The target is a bacterial coenzyme Q-binding protein COQ10 START domain-containing protein: MINSFQRQSFFRCISSRKIIKCSLEDLWLIISSKSNLELFHPFCKKNNAIIWNGNGSEDELEYLNGRKMKRKFVRWEEGIGYDLYINQLDKPRSFVSWRITKIKEGSQIKITVYPYLFNKKYKMLMFFPFYFFIYPLLKSYLNSVVNGLDYYLKTSHPVKKNQFGRHIWFS

The starting design is a 64-residue minibinder: MKETPETKAMRKELKRLRLEILRELKRVIMEDMSSEESERSQALIIELAQAYAELKKELKEAEQ

This is the structural model for those sequences.
């Protein structure tokens, strides 16, 4: 359960969803594997596990532009999803939630990002910068990631770098 | 109507402001900042976004 500090830090989010014609088990197998971002994440250069054992797992994501981010998994629900912090250093920054569900047409992946952007002082005034500048940029990023996952599960071929377009923050 | 030297300069400044806003947002979201640094950066983002919105309005009026 997210504590009150986490809720105060994360007032806005961006999500992307994708229906993927695969079993829930196959989808879970891919997203729960070590170094999985190398298979489907179009902006991933390297994805190295540090500790990989469910809740408390940690890995590193190096983006195409060389930026390295550490992922610290704080909730891990087998076959359902996980929650993690992603940051450049050992401090929590942004919060990310991955969820998968079984549906009639196959499976659905939903990835939600809660950027570490807001404190009480500027919460309301950051509304315009968030929805005008941040939201479309991060939505584009998340769409590329779920499209990569769909491509990999459909074809068994790793996603090529920038396969769905370049991104000014991550390419 | 068609682009003038004035509207061309306005579009160039809008692009500069957008890039500066996005650069500061990237720092706040992804980089290690103190609370004080983050507050200063967010104040700057708000000011830049206001300037962007005002200039965009002026450009729209100039293009009528």

The site on the target is largely hydrophobic. A helical stretch supplies Met126, Phe128, Pro129, Phe133 and Ile134, nearby loops add Tyr122, Ile168 and Trp169, and a strand contributes Arg67. The binder presents two helices joined by a short loop. All structures and binding changes here are computed, with nothing measured in the lab. Every substitution is in the binder, and each mutant is compared with the parent sequence, meaning the best design so far.

The first mutant is p.Leu25Arg, at a helix 1 leucine that lies against target Ile134 and Trp169. Its predicted binding falls far below that of the parent sequence. No reliable pose emerges, probably because a charged group is costly to bury between these nonpolar side chains.

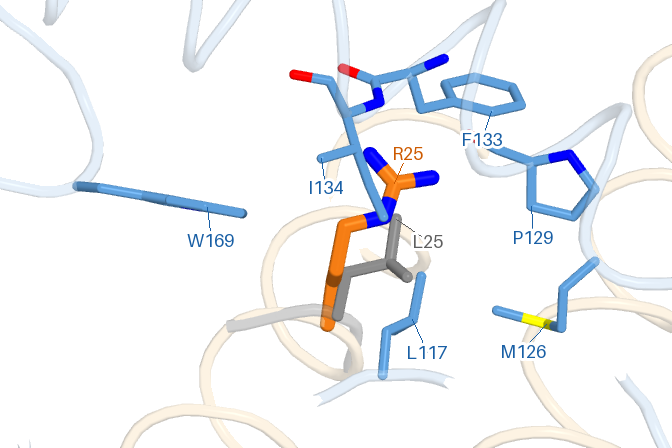
p.Leu25Arg overlaid on the parent pose near target Ile134 and Trp169, with the old side chain gray, the new one orange and target residues blue. Dashes in these pictures mark polar contacts in a single prediction; some don't hold up in repeat predictions, and the text doesn't count them.

In helix 2, p.Gln42Asn shortens a glutamine that touches target Tyr122 and Met126. Here, predicted binding gets much worse, and the binder cannot be placed with confidence. The amide is retained, so the likely problem is lost reach.

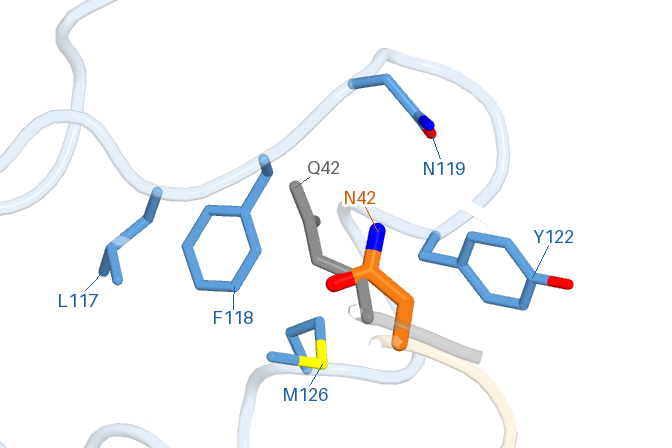
p.Gln42Asn with target Tyr122 and Met126.

Next, p.Asp32Ala removes a loop carboxylate from a residue resting on target Leu89. The modelled hold on the target is far looser, with no dependable pose. That contact hardly explains so large an effect, though aspartate may help shape the turn between the helices.

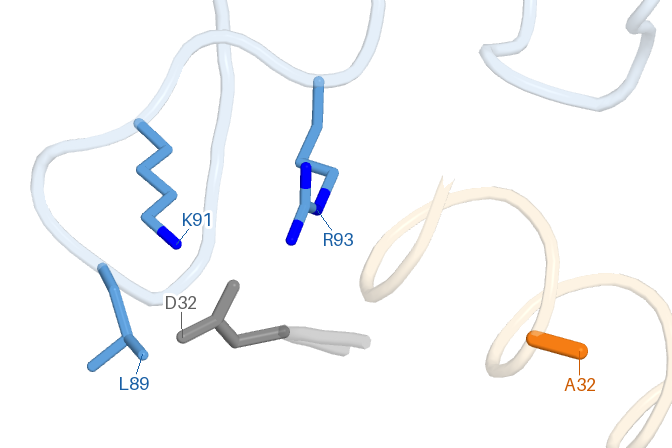
p.Asp32Ala overlaid on the parent pose near target Leu89, Lys91 and Arg93.

One mutant combines p.Ile21Gln, p.Glu31Asp and p.Ile45Ala. Binder Ile21 contacts target Phe133, and binder Ile45 contacts target Met126 and Pro129. In the loop, Glu31 makes a salt bridge to target Arg67 and a backbone hydrogen bond with target Arg93. The mutant is expected to lose a great deal of affinity. Its placement is uncertain, and the cause could be reduced hydrophobic packing, the shorter acid, or both.

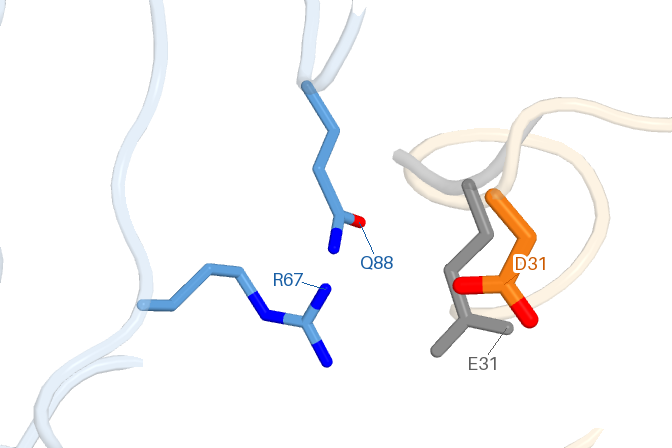
p.Glu31Asp overlaid on the parent pose beside target Arg67 and Gln88.

With p.Lys26Glu, the charge is reversed on a helix 1 residue that leans on target Trp169, close to the positive target Arg67. The computed verdict is improved binding. Glu26 keeps the tryptophan contact and forms a salt bridge with the arginine, so the gain plausibly comes from turning repulsion into attraction. Elsewhere, binder Asp32 picks up target Lys91, while binder Ala53 leaves target Phe128. This mutant becomes the parent sequence.

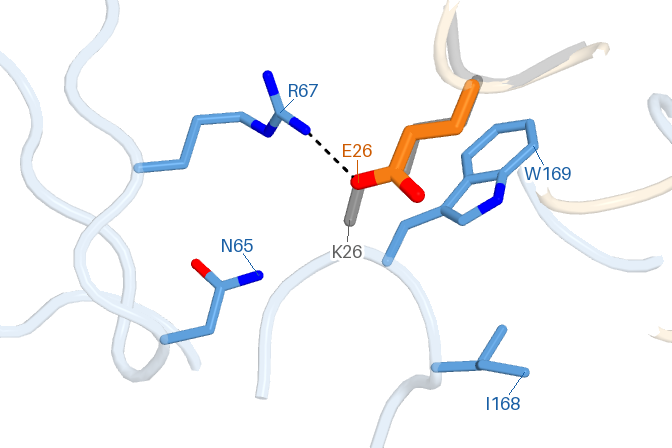
p.Lys26Glu with target Arg67 and Trp169.

Further along helix 1, p.Val28Pro replaces a valine that touches target Leu117. Against the parent sequence, it loses heavily on predicted affinity. Proline still meets that leucine, but the pose shifts: binder residues 22 and 25 lose interactions with target Trp169, and Glu26 no longer packs against target Arg67. Proline lacks the amide hydrogen needed for helical hydrogen bonding, so it probably distorts the helix.

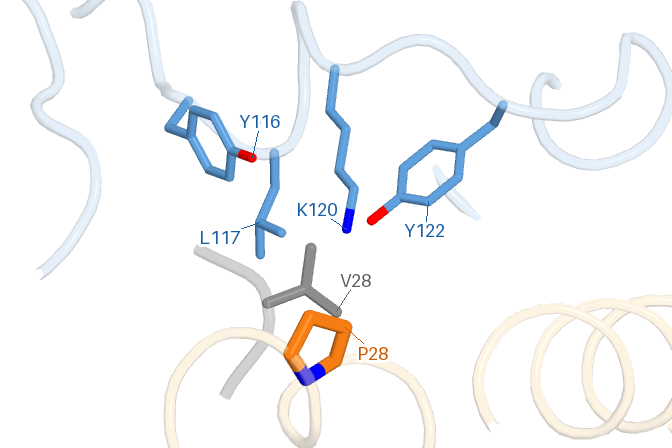
p.Val28Pro with target Tyr116 and Leu117.

The substitution p.Leu22Val trims a helix 1 residue that contacts target Phe133, Leu137 and Ile168 and has a backbone hydrogen bond with target Trp169. In the prediction, this mutant outperforms the parent sequence. Valine gives up the phenylalanine, keeps the other interactions and adds packing against the tryptophan. Binder Ala53 also regains target Phe128, while the contact between binder Asp32 and target Lys91 disappears. A smaller side chain may let the helix seat more comfortably, and Val22 is carried forward with Glu26.

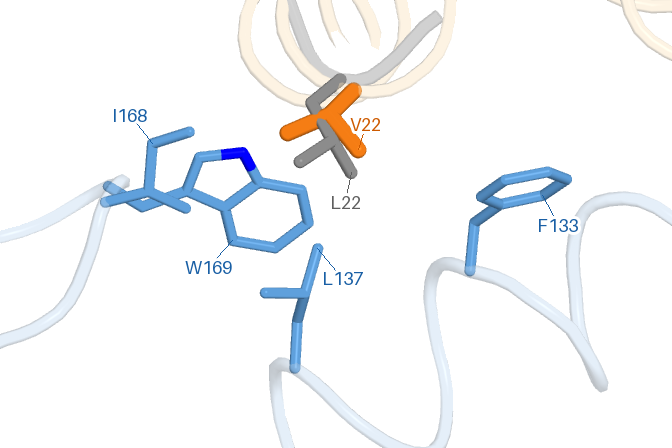
p.Leu22Val among target Phe133, Leu137, Ile168 and Trp169.

Back at position 26, p.Glu26Leu puts a hydrocarbon in place of the acid that pairs with target Arg67 and touches target Trp169. Predicted binding gets far worse, and no convincing pose remains. Leucine cannot form the salt bridge, but that is probably only part of the story, since the original lysine gave a pose without it. A long, flexible, charged side chain may suit this spot better than a branched, nonpolar one.

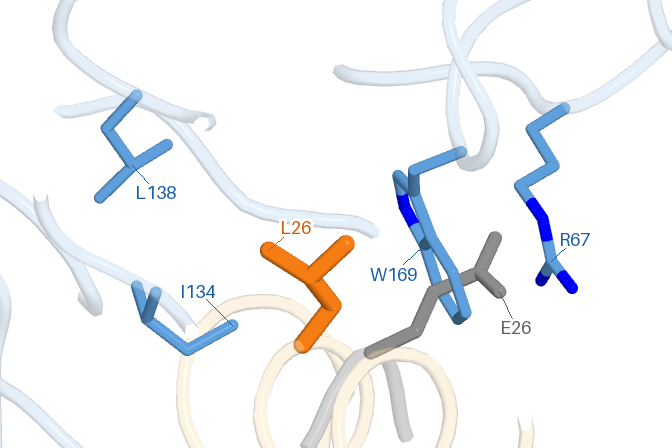
p.Glu26Leu with target Arg67 and Trp169.

Another mutant carries p.Glu26Gln, p.Ile29Thr and p.Glu31Lys. Both glutamates pair with target Arg67, while Ile29 in helix 1 nestles among target Pro115, Ile134 and Trp169. The modelled hold is much looser, and the docking is unreliable. Neutralizing one acid and reversing the other should disfavor the arginine, and threonine adds polarity to a greasy patch, but their shares cannot be separated.

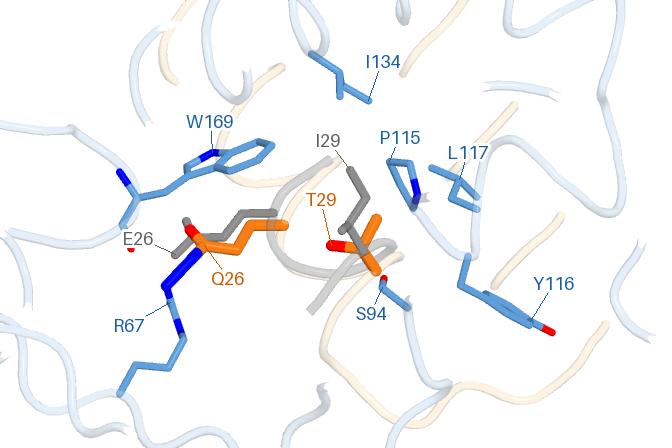
p.Ile29Thr and p.Glu26Gln near target Arg67, Pro115, Ile134 and Trp169.

The combination of p.Glu31Phe, p.Asp32Leu and p.Ala53Val changes the loop acids, which contact target Arg67 and Leu89 respectively, and a helix 2 alanine facing target Phe128. It is expected to lose affinity by a wide margin, and it gives no trustworthy pose. I suspect the loop changes, since removing Asp32 alone was already damaging, but this mutant does not isolate them.

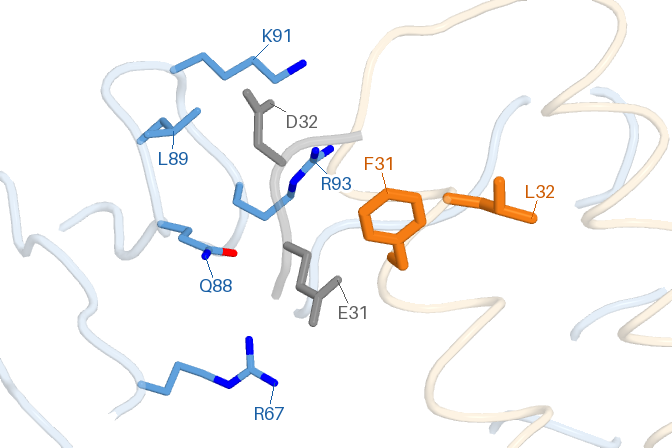
p.Asp32Leu and p.Glu31Phe overlaid on the parent pose near target Arg67, Leu89 and Arg93.

Now take p.Ile29Leu, p.Tyr52Trp and p.Ala53Leu together. Binder Ile29 touches target Pro115, Ile134 and Trp169, while in helix 2, Tyr52 meets target Phe133 and Ala53 meets target Phe128. The predicted verdict is improved binding. Leu29 retains only the tryptophan contact, Trp52 spans target Phe132 and Phe133, and Leu53 stays on target Phe128. Fuller coverage of the phenylalanines is a reasonable explanation, although no single substitution can take the credit. All three enter the parent sequence.

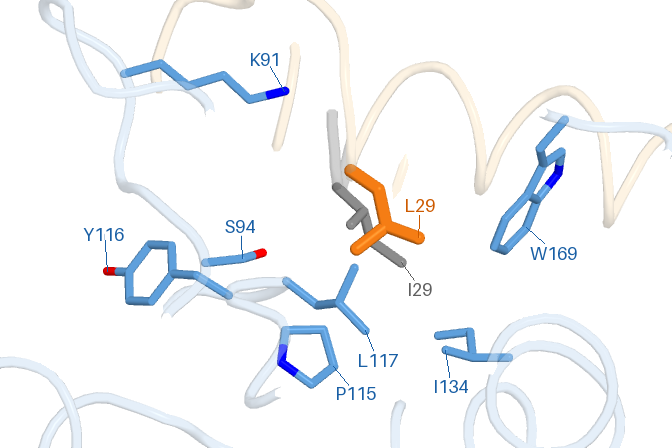
p.Ile29Leu near target Pro115, Ile134 and Trp169.

Early in helix 2, p.Ser38Asn alters a serine with no consistent target contact. It roughly ties with the parent sequence on predicted affinity. Asparagine reaches target Phe118, but this peripheral contact apparently adds little, and the serine stays.

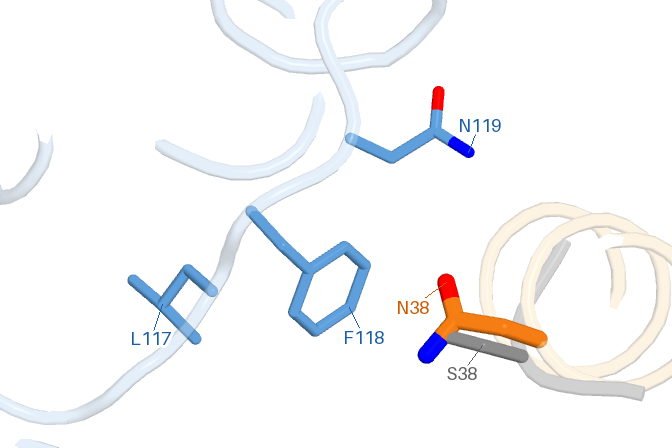
p.Ser38Asn beside target Phe118.

The next mutant has p.Glu26Tyr, p.Ala43Ser and p.Ile45Lys. Binder Glu26 pairs with target Arg67, Ala43 sits against target Tyr122, and Ile45 covers target Met126 and Pro129. Its computed binding badly underperforms the parent sequence, with no credible placement. Losing the salt bridge could contribute, as could bringing a hydroxyl and a charge onto the hydrophobic face of helix 2.

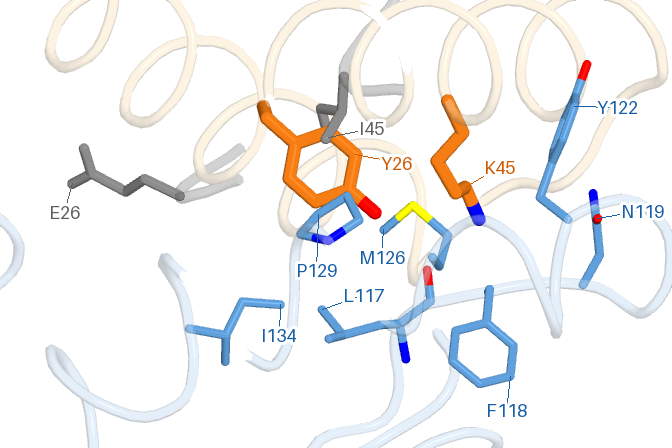
p.Glu26Tyr and p.Ile45Lys overlaid on the parent pose, with target residues including Met126, Pro129 and Ile134.

At the end of helix 1, p.Met30Leu swaps a methionine that contacts target Arg67, Trp169 and Phe170. Predicted binding stays about where it was. Leucine keeps all three partners and adds a backbone hydrogen bond with the arginine, while binder Leu25 gains contact with target Trp169. Either medium-sized hydrophobic residue seems adequate, and the parent sequence keeps Met30.

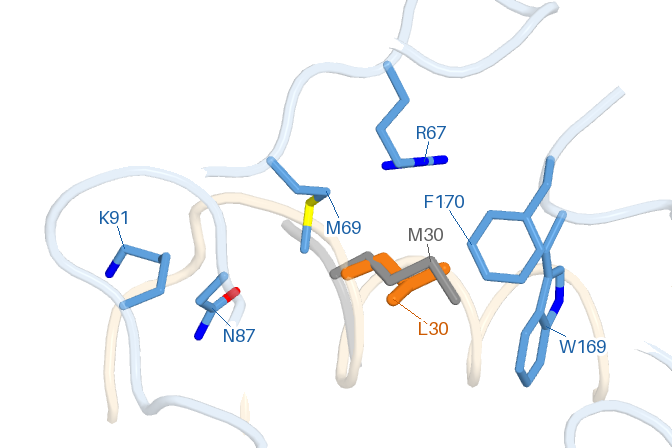
p.Met30Leu with target Arg67, Trp169 and Phe170.

In p.Arg23Trp, the outgoing helix 1 arginine lies against target Ile168 and hydrogen bonds to its backbone. The modelled hold is looser. Tryptophan makes no lasting target contact, which suggests that its rigid ring cannot reproduce arginine's reach and hydrogen bonding. Arg23 is retained.

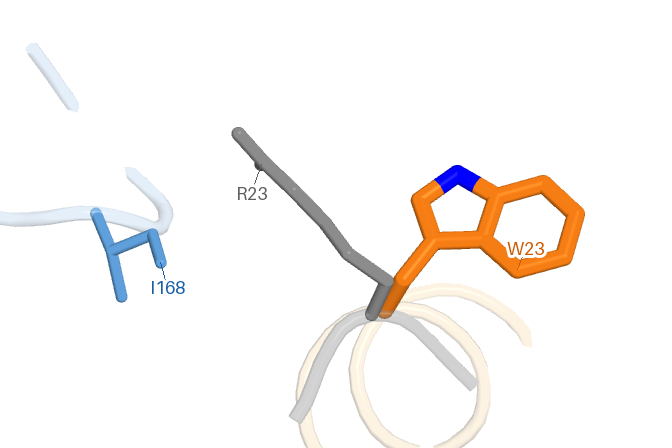
p.Arg23Trp near target Ile168.

The substitution p.Ser35Asp adds a charge near the start of helix 2, where serine has no regular target partner. The mutant is expected to keep about the same affinity. Aspartate finds no partner either, which likely explains the indifference, and it is not adopted.

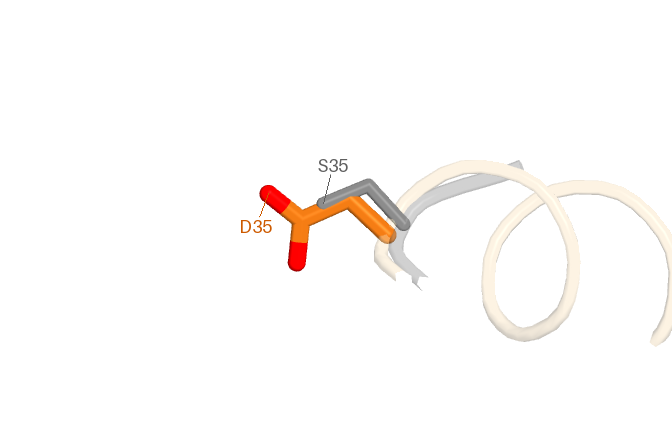
p.Ser35Asp, with no target residue close enough to be drawn.

Then come p.Leu29Trp, p.Met30Phe and p.Glu39Val in one mutant. Binder Leu29 touches target Trp169, and Met30 touches target Arg67, Trp169 and Phe170. Glu39 in helix 2 rests on target Tyr122 and forms a salt bridge with target Lys121. The computed verdict is reduced binding. The new rings extend their contacts, Trp29 to target Ile134 and Phe30 to target Met69 and Gln88. However, Val39 cannot pair with the lysine, and binder Glu31 loses its bridge to target Arg67. Binder Leu25 trades target Phe133 for Trp169, and binder Ile45 leaves target Met126. These losses may outweigh the added packing, though the three substitutions cannot be judged separately.

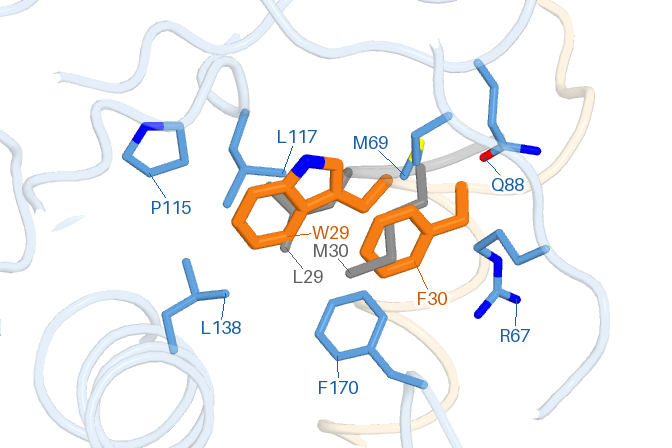
p.Leu29Trp and p.Met30Phe near target Arg67, Met69, Gln88 and Phe170.

The best design overall carries p.Leu22Val, p.Lys26Glu, p.Ile29Leu, p.Tyr52Trp and p.Ala53Leu. It has a confidently modelled interface and is predicted to bind far better than the starting design: MKETPETKAMRKELKRLRLEIVRELERVLMEDMSSEESERSQALIIELAQAWLELKKELKEAEQ

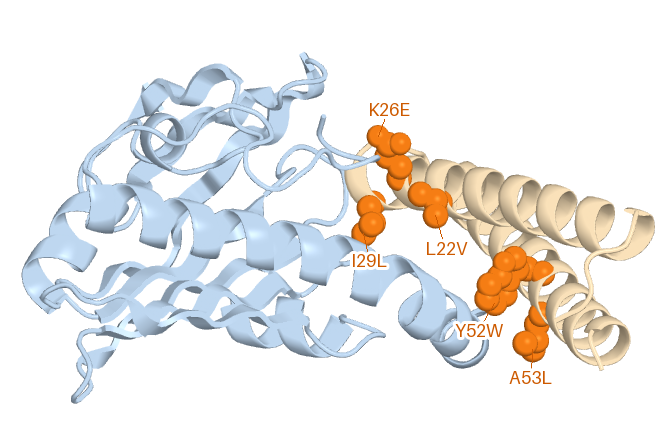
The final complex, with the target pale blue, the binder pale orange and the side chains that differ from the start as orange spheres.

For this target, the predictions favor a hydrophobic core bordered by well-placed charges. On binder helix 1, that means a compact valine at 22 and nonpolar residues at 25, 29 and 30, fitted around target Ile134, Leu137 and Trp169. On helix 2, Gln42, Ile45 and Ile46 cover the area around target Tyr122 and Met126, while Trp52 and Leu53, favored as part of a group, meet target Phe128, Phe132 and Phe133.

Among the charges, the clearest preference is for binder Glu26 opposite target Arg67, followed by binder Arg23 reaching the backbone of target Ile168. The loop's Asp32 is also worth keeping, as are Glu31 and Glu39, although those two were changed only in combinations. Binder positions 35 and 38 tolerate the small polar changes tried. The predictions argue against burying a charge at 25, putting proline at 28, shortening Gln42, or adding bulky hydrophobic residues at the expense of salt bridges.